# Shaping a nanobody interface against ThiS

The target was the bacterial thiamine biosynthesis protein ThiS: MTLLINDQPQAFDTLPNLQALLEQLGYQPNQFAVAVNETFVPRGQYRETALQDGDRIEIVAPMQGG

The starting binder was a 126-residue nanobody: AVQLQASGGGFVQPGGSLRLSCAASGFTPDYFVDGWFRQAPGKEREFVSAILNFNGKTYYADSVKGRFTISRDNSKNTVYLQMNSLRAEDTATYYCARFGIPPDPDDDDDDALDVWGQGTQVTVSS

The predicted pose of the binder on its target:
Amino acid sequence: MTLLINDQPQAFDTLPNLQALLEQLGYQPNQFAVAVNETFVPRGQYRETALQDGDRIEIVAPMQGG
Amino acid sequence: AVQLQASGGGFVQPGGSLRLSCAASGFTPDYFVDGWFRQAPGKEREFVSAILNFNGKTYYADSVKGRFTISRDNSKNTVYLQMNSLRAEDTATYYCARFGIPPDPDDDDDDALDVWGQGTQVTVSS
């Protein structure tokens, strides 16, 4: 499947959910906000959020070290 | 911990407007997302809108785009949902929530990260 990750196309094998995508991309837990197709996804729903080919994923983090 | 108090619900005719408020008290993390969700009777809770405190980015469900506006007043630690052109399908209990973004990834206290307010009822009927 191909996803748009912060507006950049990336190819993946089929992933079971959003949680799996975030882990494969190497994001640290709880340090970001995520939206799928302009819908905010609370972290409690990552495992319930299915991904489809062409989905737009926005991952936004504040500056660390603050 | 943070506590959230939602208010501003009521009865309104189709085409009318309401403004919901969600006032936060207690601990305020440096980074968080404030959101509005709603649940109609017999339905699952659904996302309505969110605003990120650290960059001001906003998100809206497709069903409310162009009609609802989320905003935040940092001096009052309050998030608002301005609801215009209300329709019968907007009838629901509206909940506000805050999702903290901790600076330290080792924080295991998930209850301190996500807080939900009590609901406020919005009823749109002629």

The site combined strand residues of ThiS (A33 to A35, E58 and V60), loop residues (N30 to F32, E38 to F40, P42, P62 and M63) and the helical R43. The nanobody met it with its three binding loops, CDR1 to CDR3, and part of its framework. Numbering runs sequentially along each chain, without an antibody scheme.

All structures and binding changes here were computed, and none was measured. In each round, a script made two replacements in the parent, the best design up to that point.

## CDR3 and the hydrophobic patch

In round 1, V33L with P102S lowered the predicted affinity. Binder L33 lay against target F40, as valine had, but S102 gave up proline's contact with target N30. The nearby binder prolines 103 and 105 also let go of target Q31, suggesting that this stretch of CDR3 had loosened. The parent stayed.

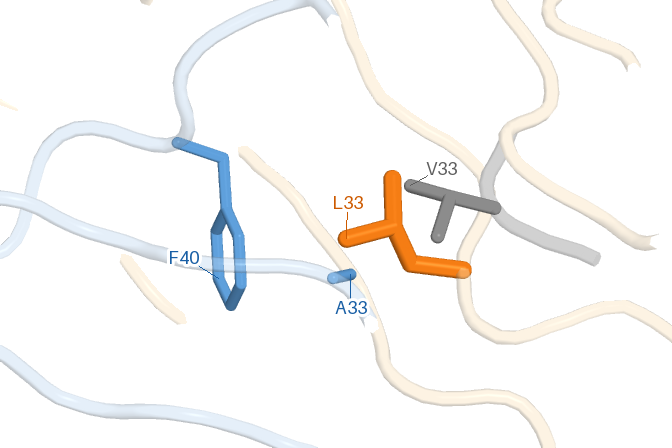
V33L beside target A33 and F40, with the old side chain gray, the new one orange and target residues blue. These views use one predicted model apiece and draw its polar contacts as dashes; the text goes by what most predictions agree on, which may be fewer bonds.

Round 2, G100N with P103D, was a predicted improvement and became the parent. Binder N100 kept the backbone hydrogen bond to target R43. D103 traded a backbone hydrogen bond to target Q31 for packing against target M63, while binder P102 picked up a backbone bond to that same glutamine. The loop thus reached further without releasing the glutamine, a plausible benefit of the pair.

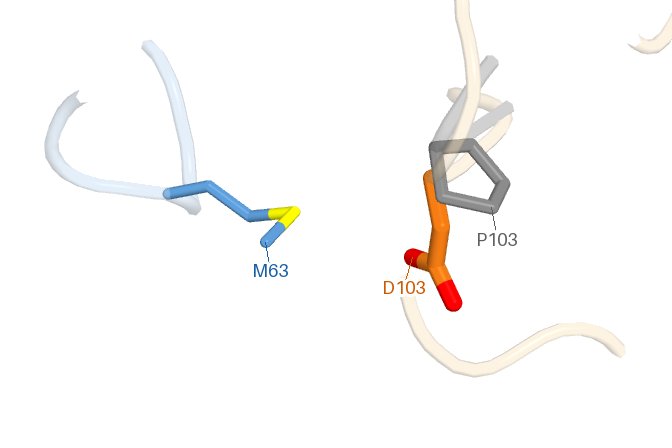
P103D with target M63.

The round 3 mutant, L52Y with I101G, had greatly diminished predicted binding and was dropped. In the parent, binder L52 touched target A33 and V60, while I101 lay against target Q31, F32 and P62. The variant could not be placed reliably, so its contacts were unknown. Glycine has no side chain to supply that packing, which may have mattered.

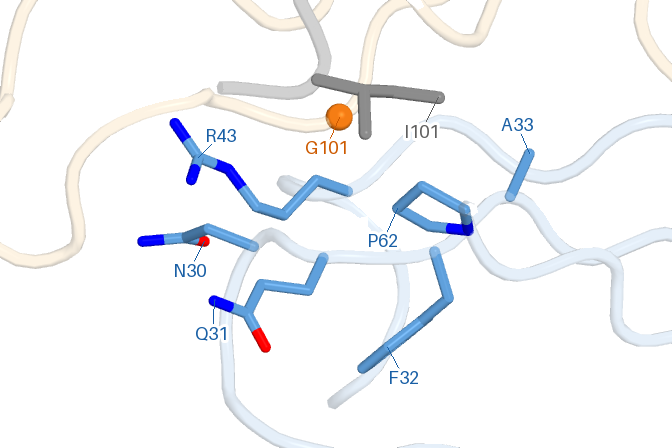
I101G among target residues including Q31, F32 and P62.

## Around target A33, F40 and V60

In round 4, L52K and F54D left the nanobody a weaker predicted binder than the parent. K52 still reached target V60 but lost target A33, and D54 held neither of phenylalanine's contacts, target V60 and P62. Charged groups are costly to remove from water, and this nonpolar surface probably offered little in return.

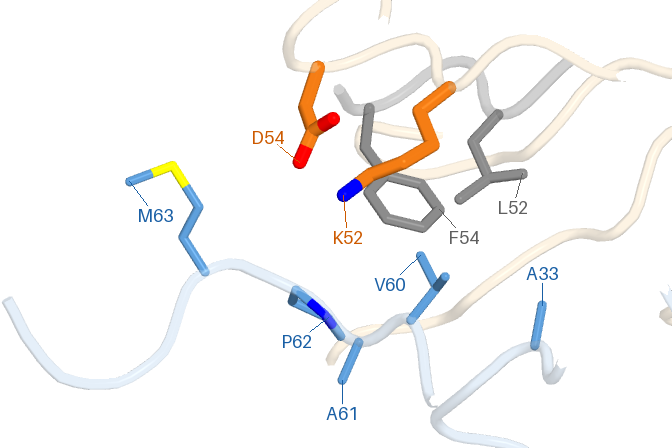
L52K and F54D with target A33 and V60 to M63.

Under F99V and I101V, in round 5, computed affinity went down. Both valines kept their predecessors' partners, and V99 added target R43 to F40 and P42. Further away, binder Y59 lost its hydrogen bond and packing with target E58, and binder L52 left target A33. The smaller side chains may have shifted how the nanobody sat.

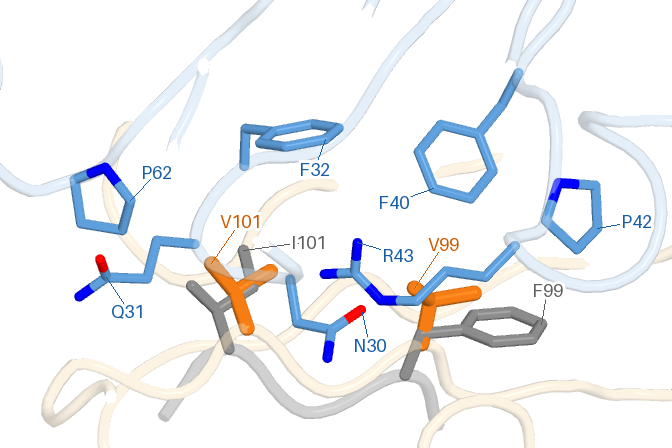
F99V and I101V with target residues including F32, F40, P42 and P62.

With V33F and L52I in round 6, affinity was expected to decrease. The larger binder F33 reached target A33 as well as F40, whereas I52 lost that alanine and kept only target V60. Binder L113 also parted from target N30. The alanine contact had merely changed hands, so the extra bulk apparently bought little.

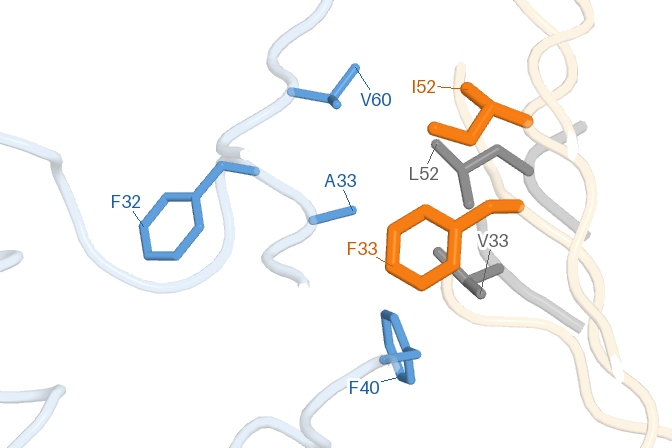
V33F and L52I with target F32, A33, F40 and V60.

Round 7, V33W with F54L, was a large step backward in predicted binding. Binder W33 touched target F40, as the much smaller valine had. L54 only grazed target V60, A61 and P62, where phenylalanine had packed steadily on the valine and proline. Hydrophobicity alone seemed insufficient at binder position 54, though the bulky tryptophan could have shared the blame.

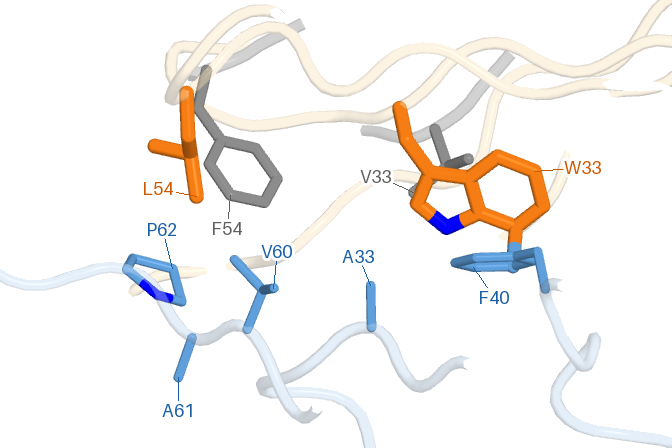
V33W and F54L with target A33, F40 and V60 to P62.

The round 8 mutant, L52Y with D108T, showed enhanced predicted binding and replaced the round 2 parent. Binder Y52 kept target A33 and exchanged target V60 for F40, bringing two aromatic side chains together. Binder K57 lost its salt bridge to target E58, evidently an affordable loss. Position 108 had no lasting contact before or after, making tyrosine the likelier contributor, though it was never tested alone. Its success here also pointed to I101G as the probable trouble in round 3.

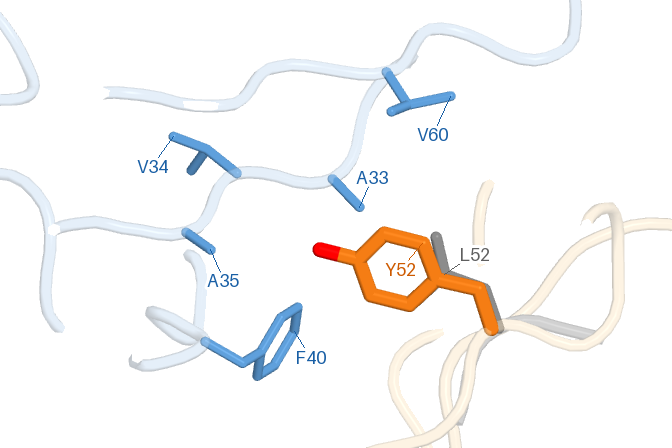
L52Y with target A33 to A35, F40 and V60.

## Aromatic side chains near target P62 and P42

In round 9, Y31A and F54M made the nanobody a much weaker predicted binder. Binder A31 retained target P62 but lost tyrosine's contact with target M63, and flexible M54 found no stable partner. Binder Y52 gained target V60 and the K57 salt bridge returned, but these apparently could not make up for removing both rings.

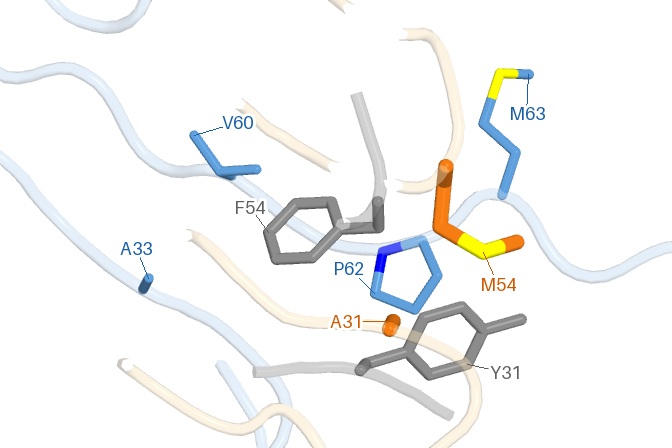
Y31A and F54M with target A33, V60, P62 and M63.

Under Y31V and F99I, in round 10, modelled affinity fell sharply. Binder V31 likewise missed target M63, and I99 only brushed the area where phenylalanine had rested on target F40 and P42. Binder Y52 also slipped from target A33 and F40 to V60, which binder F54 lost. The rings may have helped hold their neighbors in place.

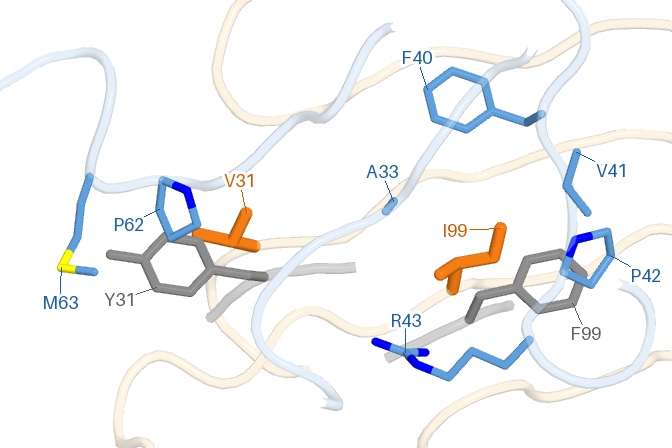
Y31V and F99I with target residues including F40, P42, P62 and M63.

## The charged contacts

With Y59R and L113Q in round 11, affinity was predicted to drop steeply. Binder R59 kept tyrosine's packing partners and formed salt bridges with target E38 and E58, but binder K65 lost its own bridge to E38. Polar Q113 gave up leucine's contacts with target N30 and R43, while binder F37 and D114 stopped packing against target P42 and R43, respectively. The new charge pairs seemingly could not cover those losses.

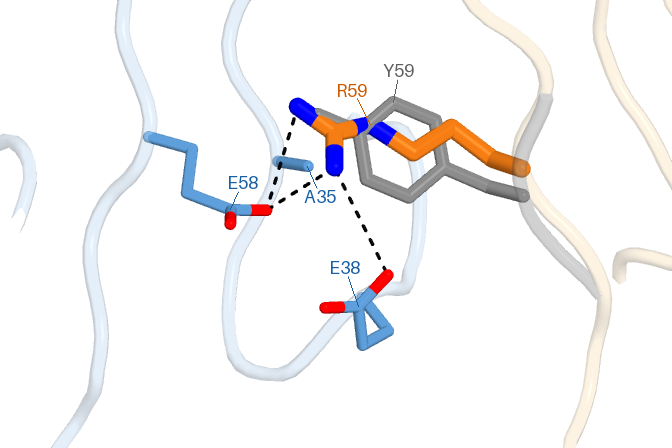
Y59R with target A35, E38 and E58.

Round 12, I101Y with D114Y, was a major predicted setback. The parent's I101 nestled against target Q31, F32 and P62, and its D114 formed a salt bridge with target R43. No trustworthy arrangement emerged for the variant. Crowding at position 101 and the missing negative charge at 114 were both possible causes.

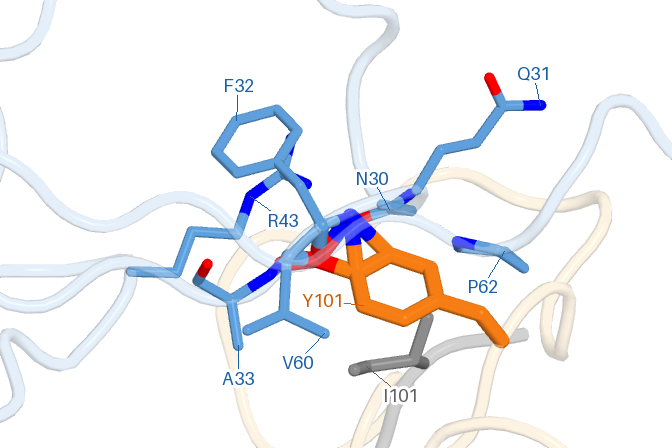
I101Y among target residues including Q31, F32 and P62.

## Along the binding loops

The round 13 mutant, P105N with T108N, roughly preserved predicted binding, and the parent stayed. Binder P105 had only skimmed target Q31, and N105 skimmed target P29 and Q31, while position 108 still lacked a steady partner. Binder I101 gained target A33 as P102 lost its backbone bond to target Q31. Both edited positions looked peripheral.

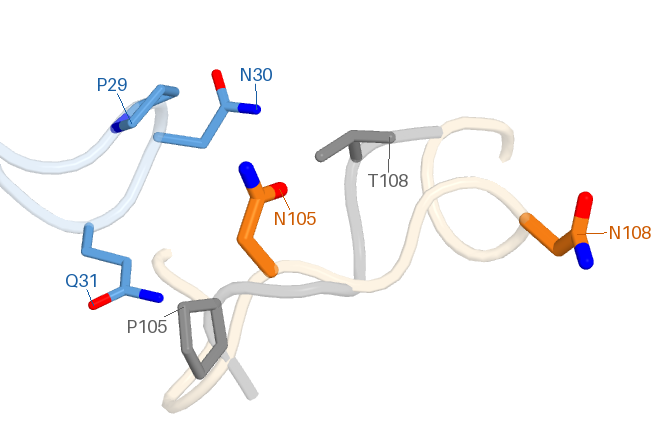
P105N and T108N with target P29, N30 and Q31.

In round 14, Y31T and D114W left a far weaker predicted binder. The pair removed the ring lying on target P62 and M63 along with the charge paired with target R43. The complex was too uncertain to read new contacts from, but the result echoed earlier losses involving each position.

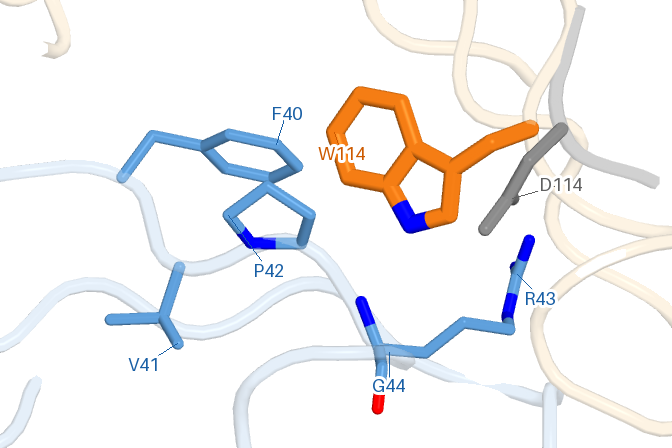
D114W, with the variant laid onto the parent's pose, beside target F40 to G44.

Under P29F and P102L, in round 15, predicted affinity went up, and both were carried forward. Binder L102 kept proline's packing against target N30 and formed a backbone-to-backbone hydrogen bond with it, in place of the bond to target Q31. Unlike proline, leucine has a backbone NH to donate. So does serine, which lost this contact in round 1 in a different background, so the larger nonpolar side chain may also have mattered. Binder position 29 had no steady contact either way, leaving any contribution from it unexplained.

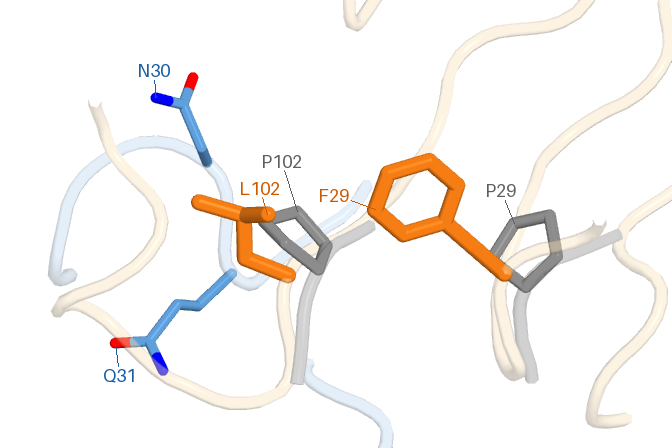
P102L and P29F with target N30 and Q31.

With Y52R and D104G in round 16, expected affinity decreased greatly. The parent's Y52 rested on target A33 and F40, whereas its D104 hardly met target Q31. The variant had no dependable placement. As with lysine in round 4, a charge at position 52 probably suited the nonpolar patch poorly, though glycine might also have made CDR3 too flexible.

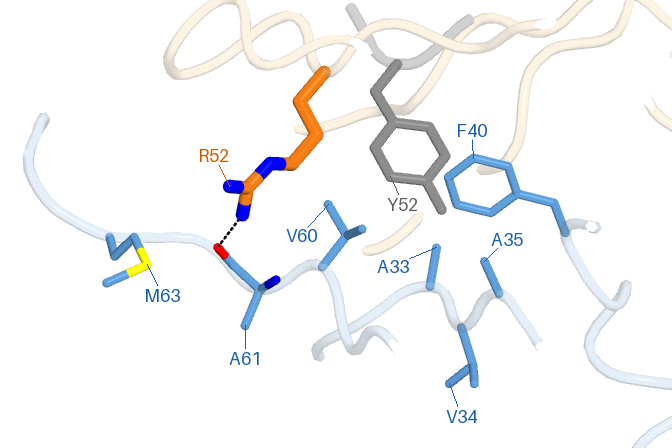
Y52R among target residues including A33, F40 and V60.

## What ThiS wants from a binder

The best design came from round 15, carried P29F, L52Y, G100N, P102L, P103D and D108T, and had a confidently modelled interface with far better predicted binding than the start: AVQLQASGGGFVQPGGSLRLSCAASGFTFDYFVDGWFRQAPGKEREFVSAIYNFNGKTYYADSVKGRFTISRDNSKNTVYLQMNSLRAEDTATYYCARFNILDDPDDTDDDALDVWGQGTQVTVSS

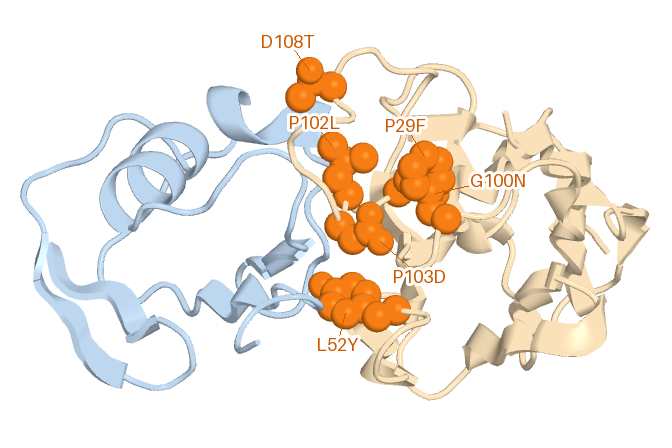
The final complex, with the target pale blue, the binder pale orange and side chains that differ from the start as orange spheres.

The predictions favored aromatic binder residues over the target's nonpolar surface: Y31 on P62 and M63, Y52 on A33 and F40, F54 on V60 and P62, and F99 on F40 and P42. A compact binder V33 sufficed beside target F40, which the untested binder F47 and A50 also touched.

In CDR3, they favored aliphatic I101, L102 and L113 along the target's N30 to F32 loop, N100 and acidic D114 at target R43, and D103 against target M63. Binder Y59 and K65 served the target's glutamates, while positions 105 and 108 appeared more tolerant.

Because replacements came in pairs, each individual preference remains an inference. Overall, the predictions argued against charges at binder positions 52 and 54, removing the rings at 31, 54 or 99, enlarging 33, resizing 101, putting an aromatic at 114, and trading established packing for new salt bridges.